Researcher: A tryptophan on a strand, beside a helix bearing both greasy and charged side chains, marks this site on a bacterial muconolactone isomerase domain-containing protein.

The target is: MKTHVWFAYALLIAAAAPLIAQPPVAVPTTAVMVRLTVKRDVDRPKLMKVMPEEVRATVRLYLDGKIQQWYSQSSGMGVVFIMNSTSVAEAKALINGLPLAKAGLADFEFTALGPLGPLRLLMGDPSKQ

The starting minibinder is: SKKIYDDLIKQVRKVMRQVQGLIEGFEEKKAKGEDPKKQEKRIKKMKKLFKAAEKVLKEAKEKKKEDDPKIAKKLRDRLEEILLQAAPYMYGIA

This is the structural model for those sequences.
Amino acid sequence: MKTHVWFAYALLIAAAAPLIAQPPVAVPTTAVMVRLTVKRDVDRPKLMKVMPEEVRATVRLYLDGKIQQWYSQSSGMGVVFIMNSTSVAEAKALINGLPLAKAGLADFEFTALGPLGPLRLLMGDPSKQ
Amino acid sequence: SKKIYDDLIKQVRKVMRQVQGLIEGFEEKKAKGEDPKKQEKRIKKMKKLFKAAEKVLKEAKEKKKEDDPKIAKKLRDRLEEILLQAAPYMYGIA
């Protein structure tokens, strides 16, 4: 057994480490966008039975400030929330408590959002304009 | 105390913006000829809700100096009812 072979193998692995492109500077998560889409094949009587409680729960989240903004989608059935959550996990915990989520009547897409740091760099410091 | 009324006024203004956005969206659809009778009914309903929110706003501003939490709760409940009526239109089911 030759310790030279094991050192050469370990060195080769370390030297063969992939060339890693520098990732862009991560922006902090300061909001989460939630796209709520009512399922296309939903039983409409079941949907209409759930919707009063869905709206009441969502109104509470909105007026309490957990949902910062609440939009219709311009096409299709559903809404978009902008939540003040600082992680997707936090947003999911709140949204999964909603009646549409519990009843499996909607699909949810979560997108972490942050400040426009790159745009501010391109435009310069606003305080000096 | 006064913070409750300031928060309520902020919330009423948020609701008014949402209802106004619905009016503008339905007016655009009506102008494009997309089921104009349906859009007209939607616009009429949303304008009634906007007026109701304006009344809540006015009363919140007038009652702020009294700083009565029972009055603030009643105003909050009226605002919640306005949103409850508007929200089905936001989902596209009304």

How do they meet?

Modeller: Every structure and binding effect here is predicted, and none of these binders has been made or tested. The binder's third helix lies against the target's Val55, Val59, Leu63 and that tryptophan, Trp70. Its first helix meets target Tyr62 and Leu63, and its tail loop reaches several methionines. Each variant is compared with the template, the best design so far.

Researcher: Is the E80L variant a weaker or stronger partner for the target?

Modeller: Apparently neither, as modelled. In the binder's third helix, Glu80 rests against target Val59 and Leu63 without a salt bridge, while leucine only grazes Val55 and Val59. Gains and losses elsewhere may cancel. The template stays.

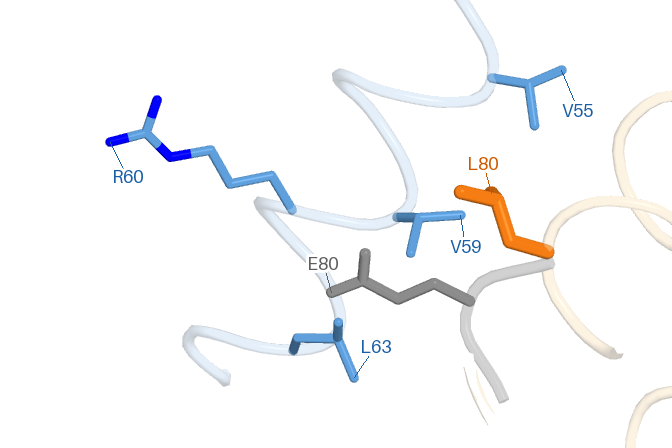
E80L, with the old side chain gray, the new one orange, and target Val55, Val59, Arg60 and Leu63 blue. In every panel, a dashed line is a polar contact in that particular model; a bond that most other predictions lack is treated as absent in the text.

Researcher: Would Y91H+I93V bind any differently?

Modeller: Yes, more weakly, by prediction. Binder Tyr91, late in the third helix, nestles among target Leu36, Met51, Trp70 and Val79; histidine keeps only Trp70. In the tail, valine loses Ile93's methionine contacts, and the binder shifts. Lost hydrophobic burial is plausible, but neither substitution is isolated.

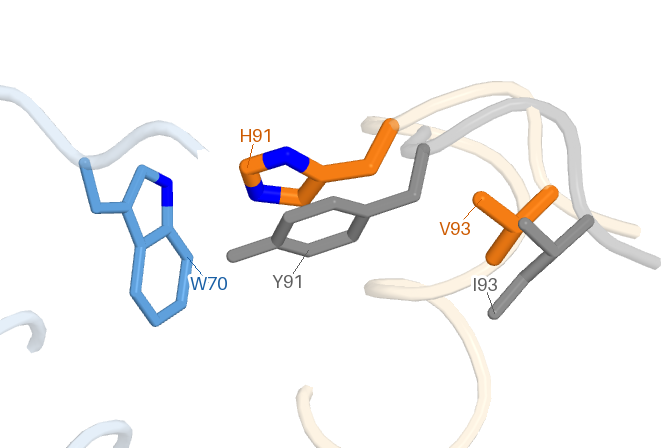
Y91H+I93V beside target Trp70, with the old binder laid onto the new pose.

Researcher: V15L+M90T is a better binder than the template: agree or disagree?

Modeller: Disagree; predicted binding is worse. Binder position 15, in the first helix, hardly reaches the target either way. In the third helix, Thr90 keeps methionine's contacts with target Trp70 and Ser72 but trades Tyr71 for Val79. Either substitution could be responsible.

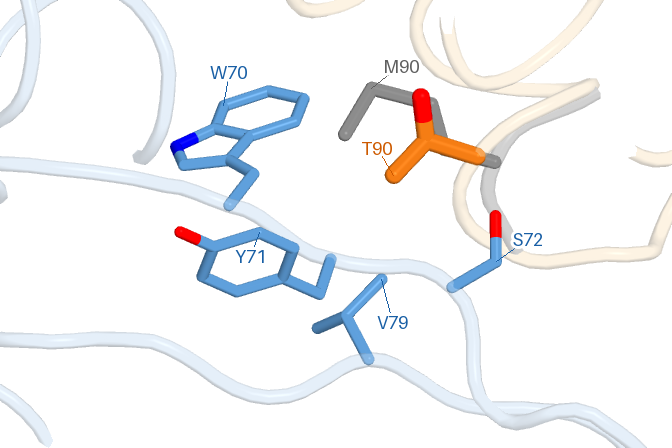
M90T with target Trp70, Tyr71, Ser72 and Val79.

Researcher: What is the expected outcome of Q18Y+G92L?

Modeller: Likely greatly impaired. In the template, first-helix Gln18 hydrogen-bonds to the backbone of target Trp70, and the tail's Gly92 brushes Met77. The variant cannot be placed reliably, so crowding by the larger side chains is only a guess.

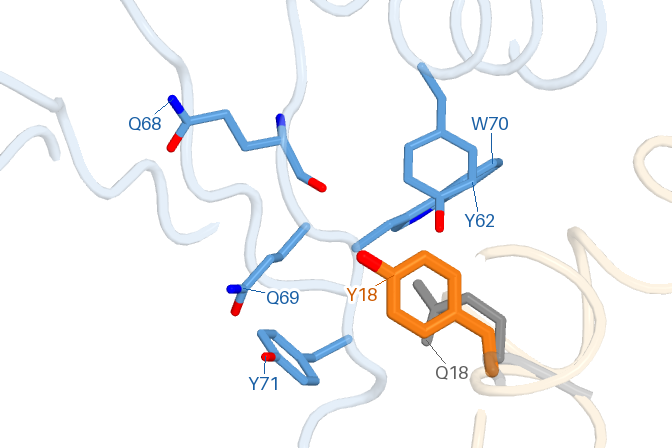
Q18Y laid onto the earlier pose, near target Tyr62, Gln68 and Trp70.

Researcher: Is L84M a weaker or stronger partner?

Modeller: Stronger, the prediction suggests. Leu84, in the binder's third helix, touches target Val55; the longer, flexible methionine also reaches Arg56, which may explain the gain. Binder Lys14 adds a hydrogen bond to the backbone of target Tyr62. L84M enters the template.

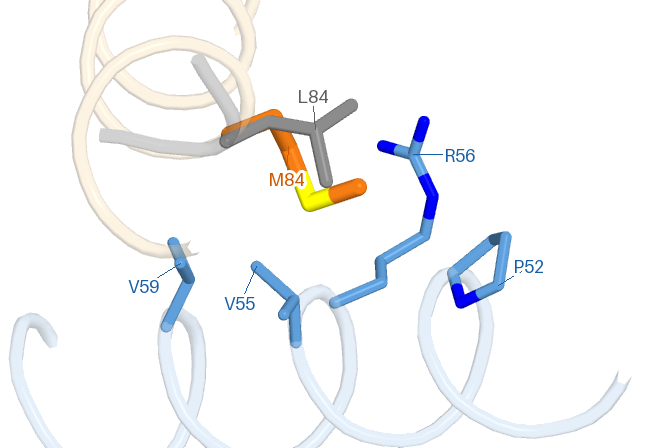
L84M with target Pro52, Val55, Arg56 and Val59.

Researcher: Would Q11I+G92V change the binding?

Modeller: Yes, it is predicted to weaken. In the first helix, isoleucine still touches target Leu63 but cannot make Gln11's hydrogen bond to its backbone. Binder Val92 finds no lasting partner, and neighbouring Tyr91 loses its backbone bond with target Gly78. Either loss could matter.

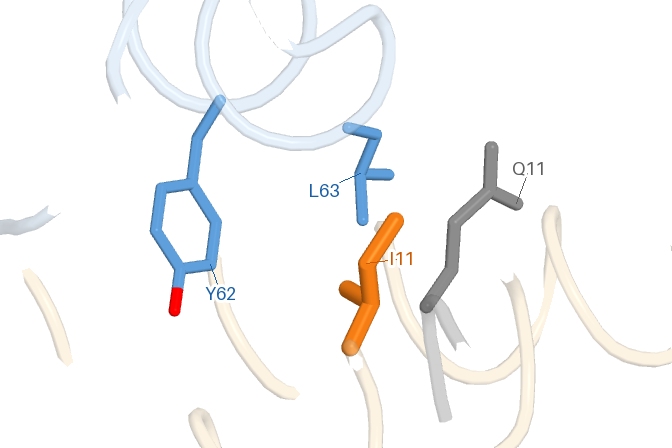
Q11I with target Tyr62 and Leu63.

Researcher: Suppose I claim V15Y improves on the template. Do you agree?

Modeller: No; modelled binding is far worse. Valine and tyrosine both merely skim the target, yet binder Lys14 loses target Tyr62, and binder Leu83 loses Trp70. The bulky ring may act indirectly, by disturbing its neighbours.

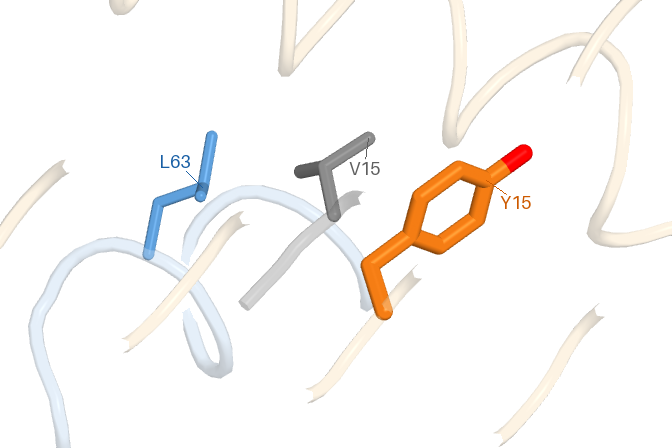
V15Y with target Leu63.

Researcher: What should we expect from L79W+M90D?

Modeller: Binding is expected to suffer badly. In the template's third helix, Leu79 leans on target Leu63, and Met90 on Trp70 and Tyr71. No dependable arrangement emerges for the variant. Extra bulk or a charge against aromatic rings might be costly, but no contacts confirm this.

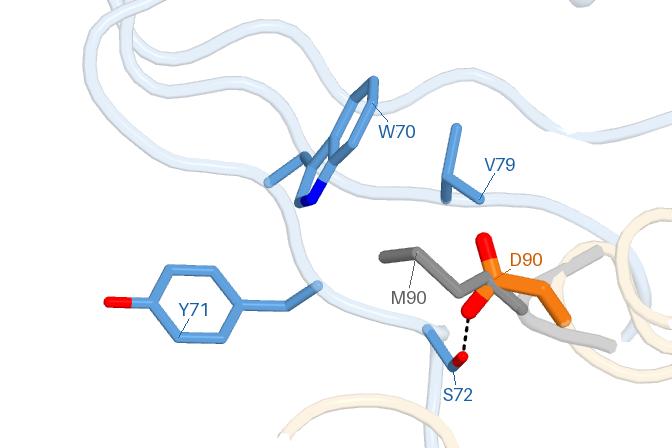
M90D with target Trp70, Tyr71, Ser72 and Val79.

Researcher: Does Q11I+L83V make a weaker or stronger partner?

Modeller: Much weaker, as computed. Leu83, midway along the binder's third helix, spans target Val59, Tyr62, Leu63 and Trp70; the shorter valine misses Tyr62 and Leu63. Binder Gln11's hydrogen bond disappears again, so both changes may contribute.

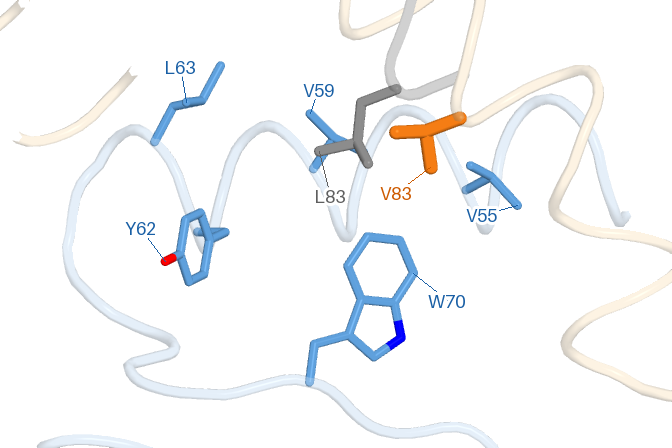
L83V with target Val59, Tyr62, Leu63 and Trp70.

Researcher: Would E80L+M90E bind differently from the template?

Modeller: Yes, far more weakly in the prediction. This template's Glu80 forms a salt bridge with target Arg60, which leucine cannot. Binder Glu90 hydrogen-bonds to target Ser72 but gives up methionine's packing against Trp70 and Tyr71, and the binder moves.

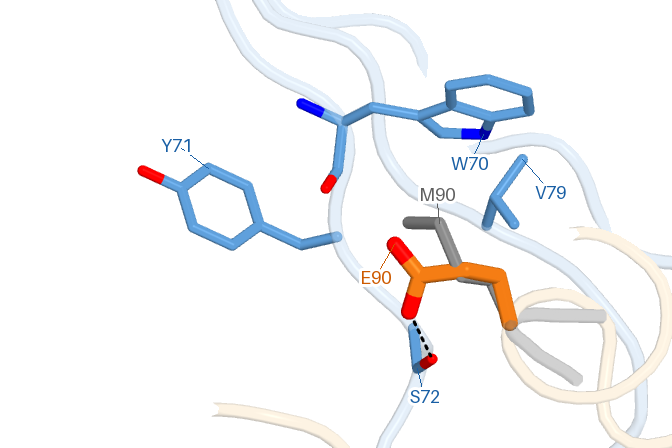
M90E with target Trp70, Tyr71, Ser72 and Val79.

Researcher: E80L+M90L binds better: agree or disagree?

Modeller: Disagree; it is predicted to bind far worse. The bridge to target Arg60 goes again, and binder Leu90, though hydrophobic, holds Trp70 without Tyr71. Shape may matter at position 90, but E80L clouds that reading.

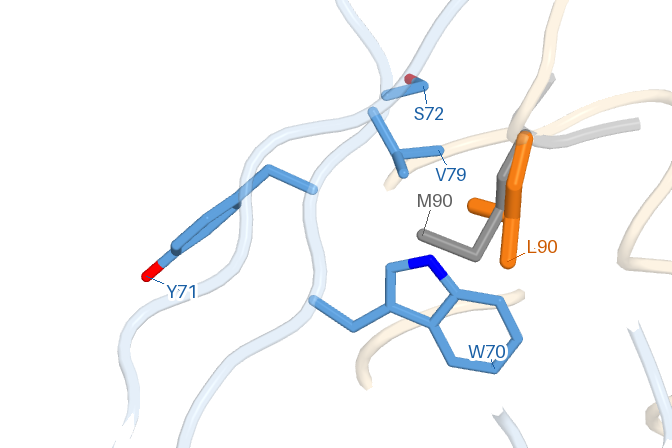
M90L with target Trp70, Tyr71, Ser72 and Val79.

Researcher: Give me the expected outcome of K14L+A87I.

Modeller: Likely severely impaired. First-helix Leu14 still touches target Tyr62 and adds Gln69, but lacks lysine's hydrogen bond to the target backbone. Third-helix Ile87 adds target Val55 to alanine's Trp70 contact, while binder Tyr91 loses Trp70, perhaps through crowding. Their effects cannot be separated.

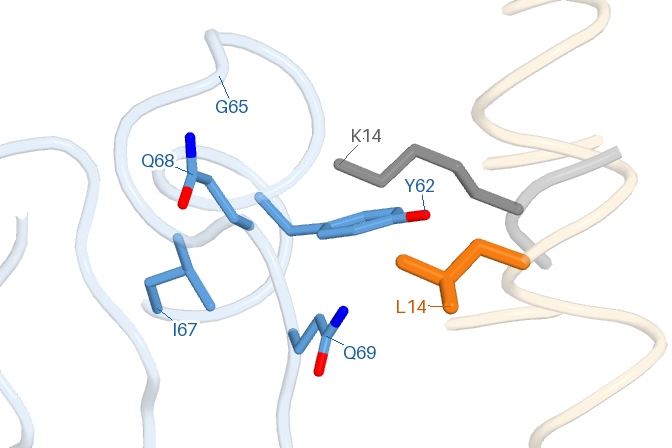
K14L with target Tyr62, Ile67 and Gln69.

Researcher: Is Q18P+I93V a weaker or stronger partner?

Modeller: Stronger, it appears from the model. Binder Pro18 sits against target Tyr62, giving up glutamine's hydrogen bonds to Tyr62 and Trp70. Binder Val93 keeps target Met51 and adds a backbone bond to Arg44, while binder Lys14 gains bonds to Tyr62 and Ile67. Neither substitution earns sole credit, and both join the template.

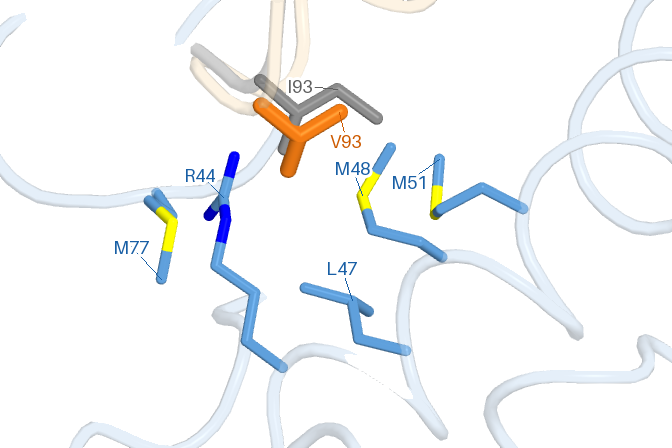
I93V with target Arg44, Leu47, Met48, Met51 and Met77.

Researcher: Would Q11F alter the binding?

Modeller: Yes, predicted binding is much weaker. Phenylalanine contacts target Val59 and Tyr62 instead of Leu63, the binder shifts, and its Lys14 loses the bonds to Tyr62 and Ile67. Glutamine's hydrogen bond may help position the first helix.

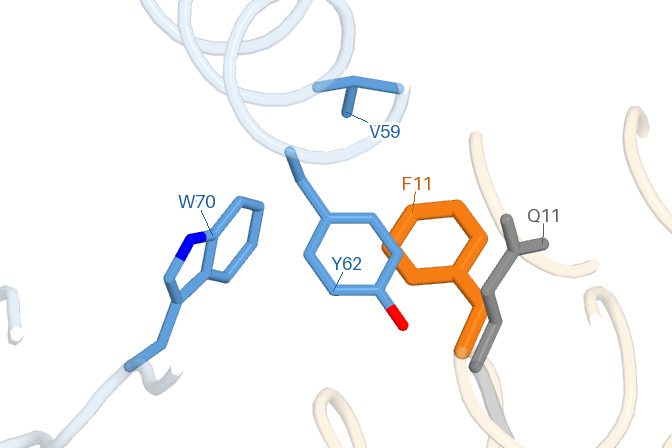
Q11F near target Val59, Tyr62 and Trp70, with the old binder laid onto the new pose.

Researcher: M84V+A94V is a better binder: agree or disagree?

Modeller: Agree; it is computed to bind better. Binder Val84 keeps target Arg56 and swaps Val55 for Val59. Terminal Val94 brushes target Met48, where alanine has no stable contact, and binder Glu80 gains a salt bridge with Arg56. Both substitutions are carried forward, their shares unknown.

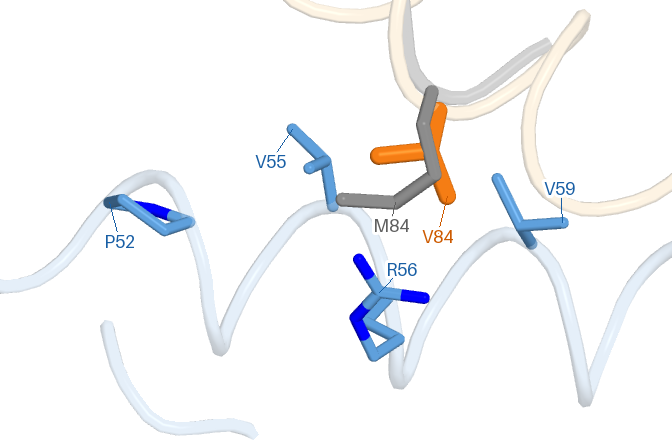
M84V with target Pro52, Val55, Arg56 and Val59.

Researcher: What is the forecast for V93L?

Modeller: Likely impaired relative to the template. Binder Val93 fits among target Leu47, Met48, Met51 and Met77, its backbone bonded to Arg44. Leucine retains only Met51 and Met77, suggesting that branching close to the backbone suits this patch.

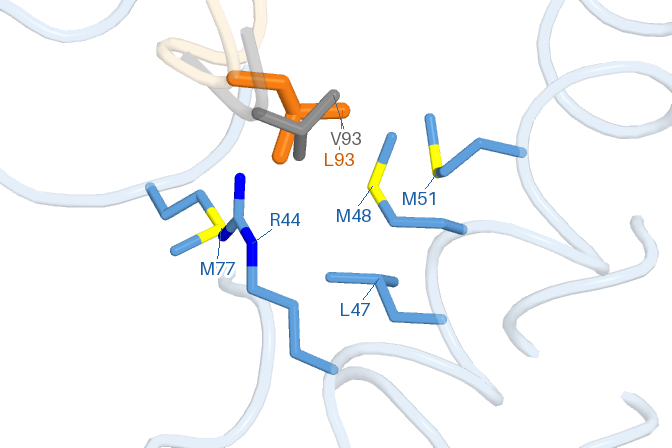
V93L with target Arg44, Leu47, Met48, Met51 and Met77.

Researcher: On this template, is E80L weaker or stronger?

Modeller: Far weaker, by prediction. Binder Glu80 now pairs with target Arg56 and Arg60, whereas leucine merely lies against Arg56. The same substitution is neutral in the starting design, probably because that glutamate has no salt bridges to lose.

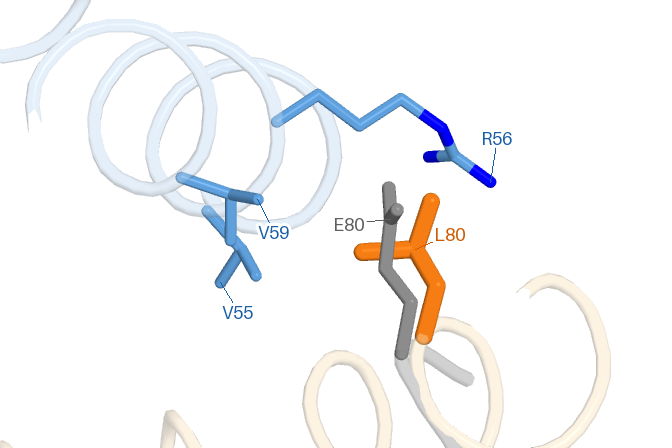
E80L near target Val55, Arg56 and Val59, with the old binder laid onto the new pose.

Researcher: Would P18L bind any differently?

Modeller: Yes, more weakly, as modelled. Proline only grazes target Tyr62 here, while leucine presses against Tyr62 and Trp70. However, binder Lys14 loses its hydrogen bonds with Tyr62, which may outweigh the added packing.

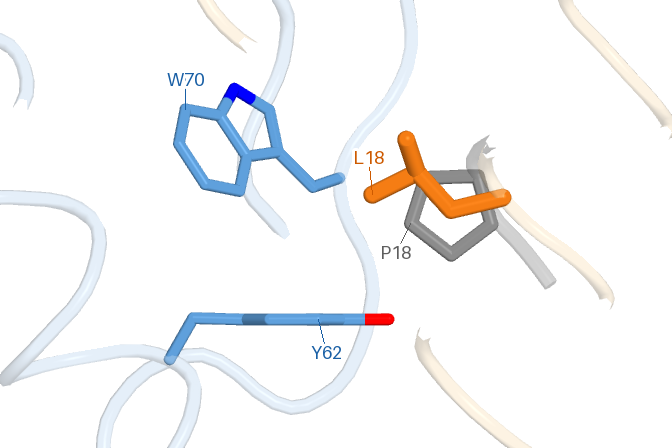
P18L with target Tyr62 and Trp70.

Researcher: Which design comes out best?

Modeller: The one carrying Q18P+M84V+I93V+A94V, predicted to bind far better than the start, with a confidently modelled interface.

Its sequence is: SKKIYDDLIKQVRKVMRPVQGLIEGFEEKKAKGEDPKKQEKRIKKMKKLFKAAEKVLKEAKEKKKEDDPKIAKKLRDRLEEILVQAAPYMYGVV

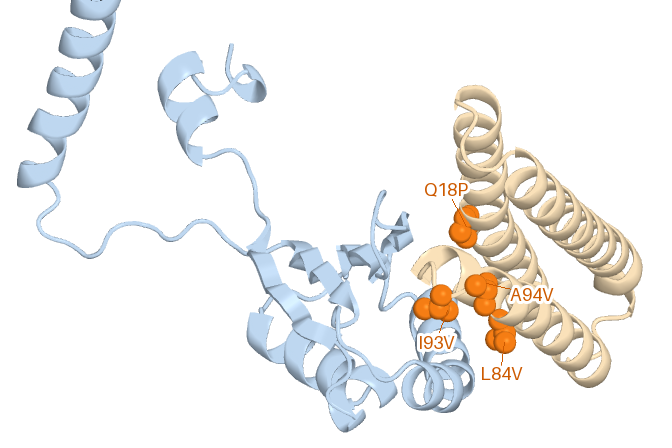
The final complex, with the target pale blue, the binder pale orange, and side chains that differ from the start as orange spheres.

Researcher: What does this target want from a binder?

Modeller: The predictions favor a closely fitted hydrophobic centre. Binder Leu83, small Ala87, flexible Met90 and aromatic Tyr91 surround target Trp70, with Tyr91 also hydrogen-bonding to Glu54 and Thr58. Binder position 84 suits a hydrophobic side chain touching target Arg56, and position 93 a compact valine among the target's methionines.

They also favor polar anchors around that centre: binder Gln11 and Lys14 bonded to the target backbone, Arg76 paired with target Asp64, and Glu80 with target Arg56 and Arg60. Avoid exchanging established anchors for greasy side chains, adding an aromatic ring at binder position 15, or putting leucine at 18 or 93. Charge at 90 and smaller residues at 83 or 91 also look unfavorable, though that evidence comes only from paired substitutions.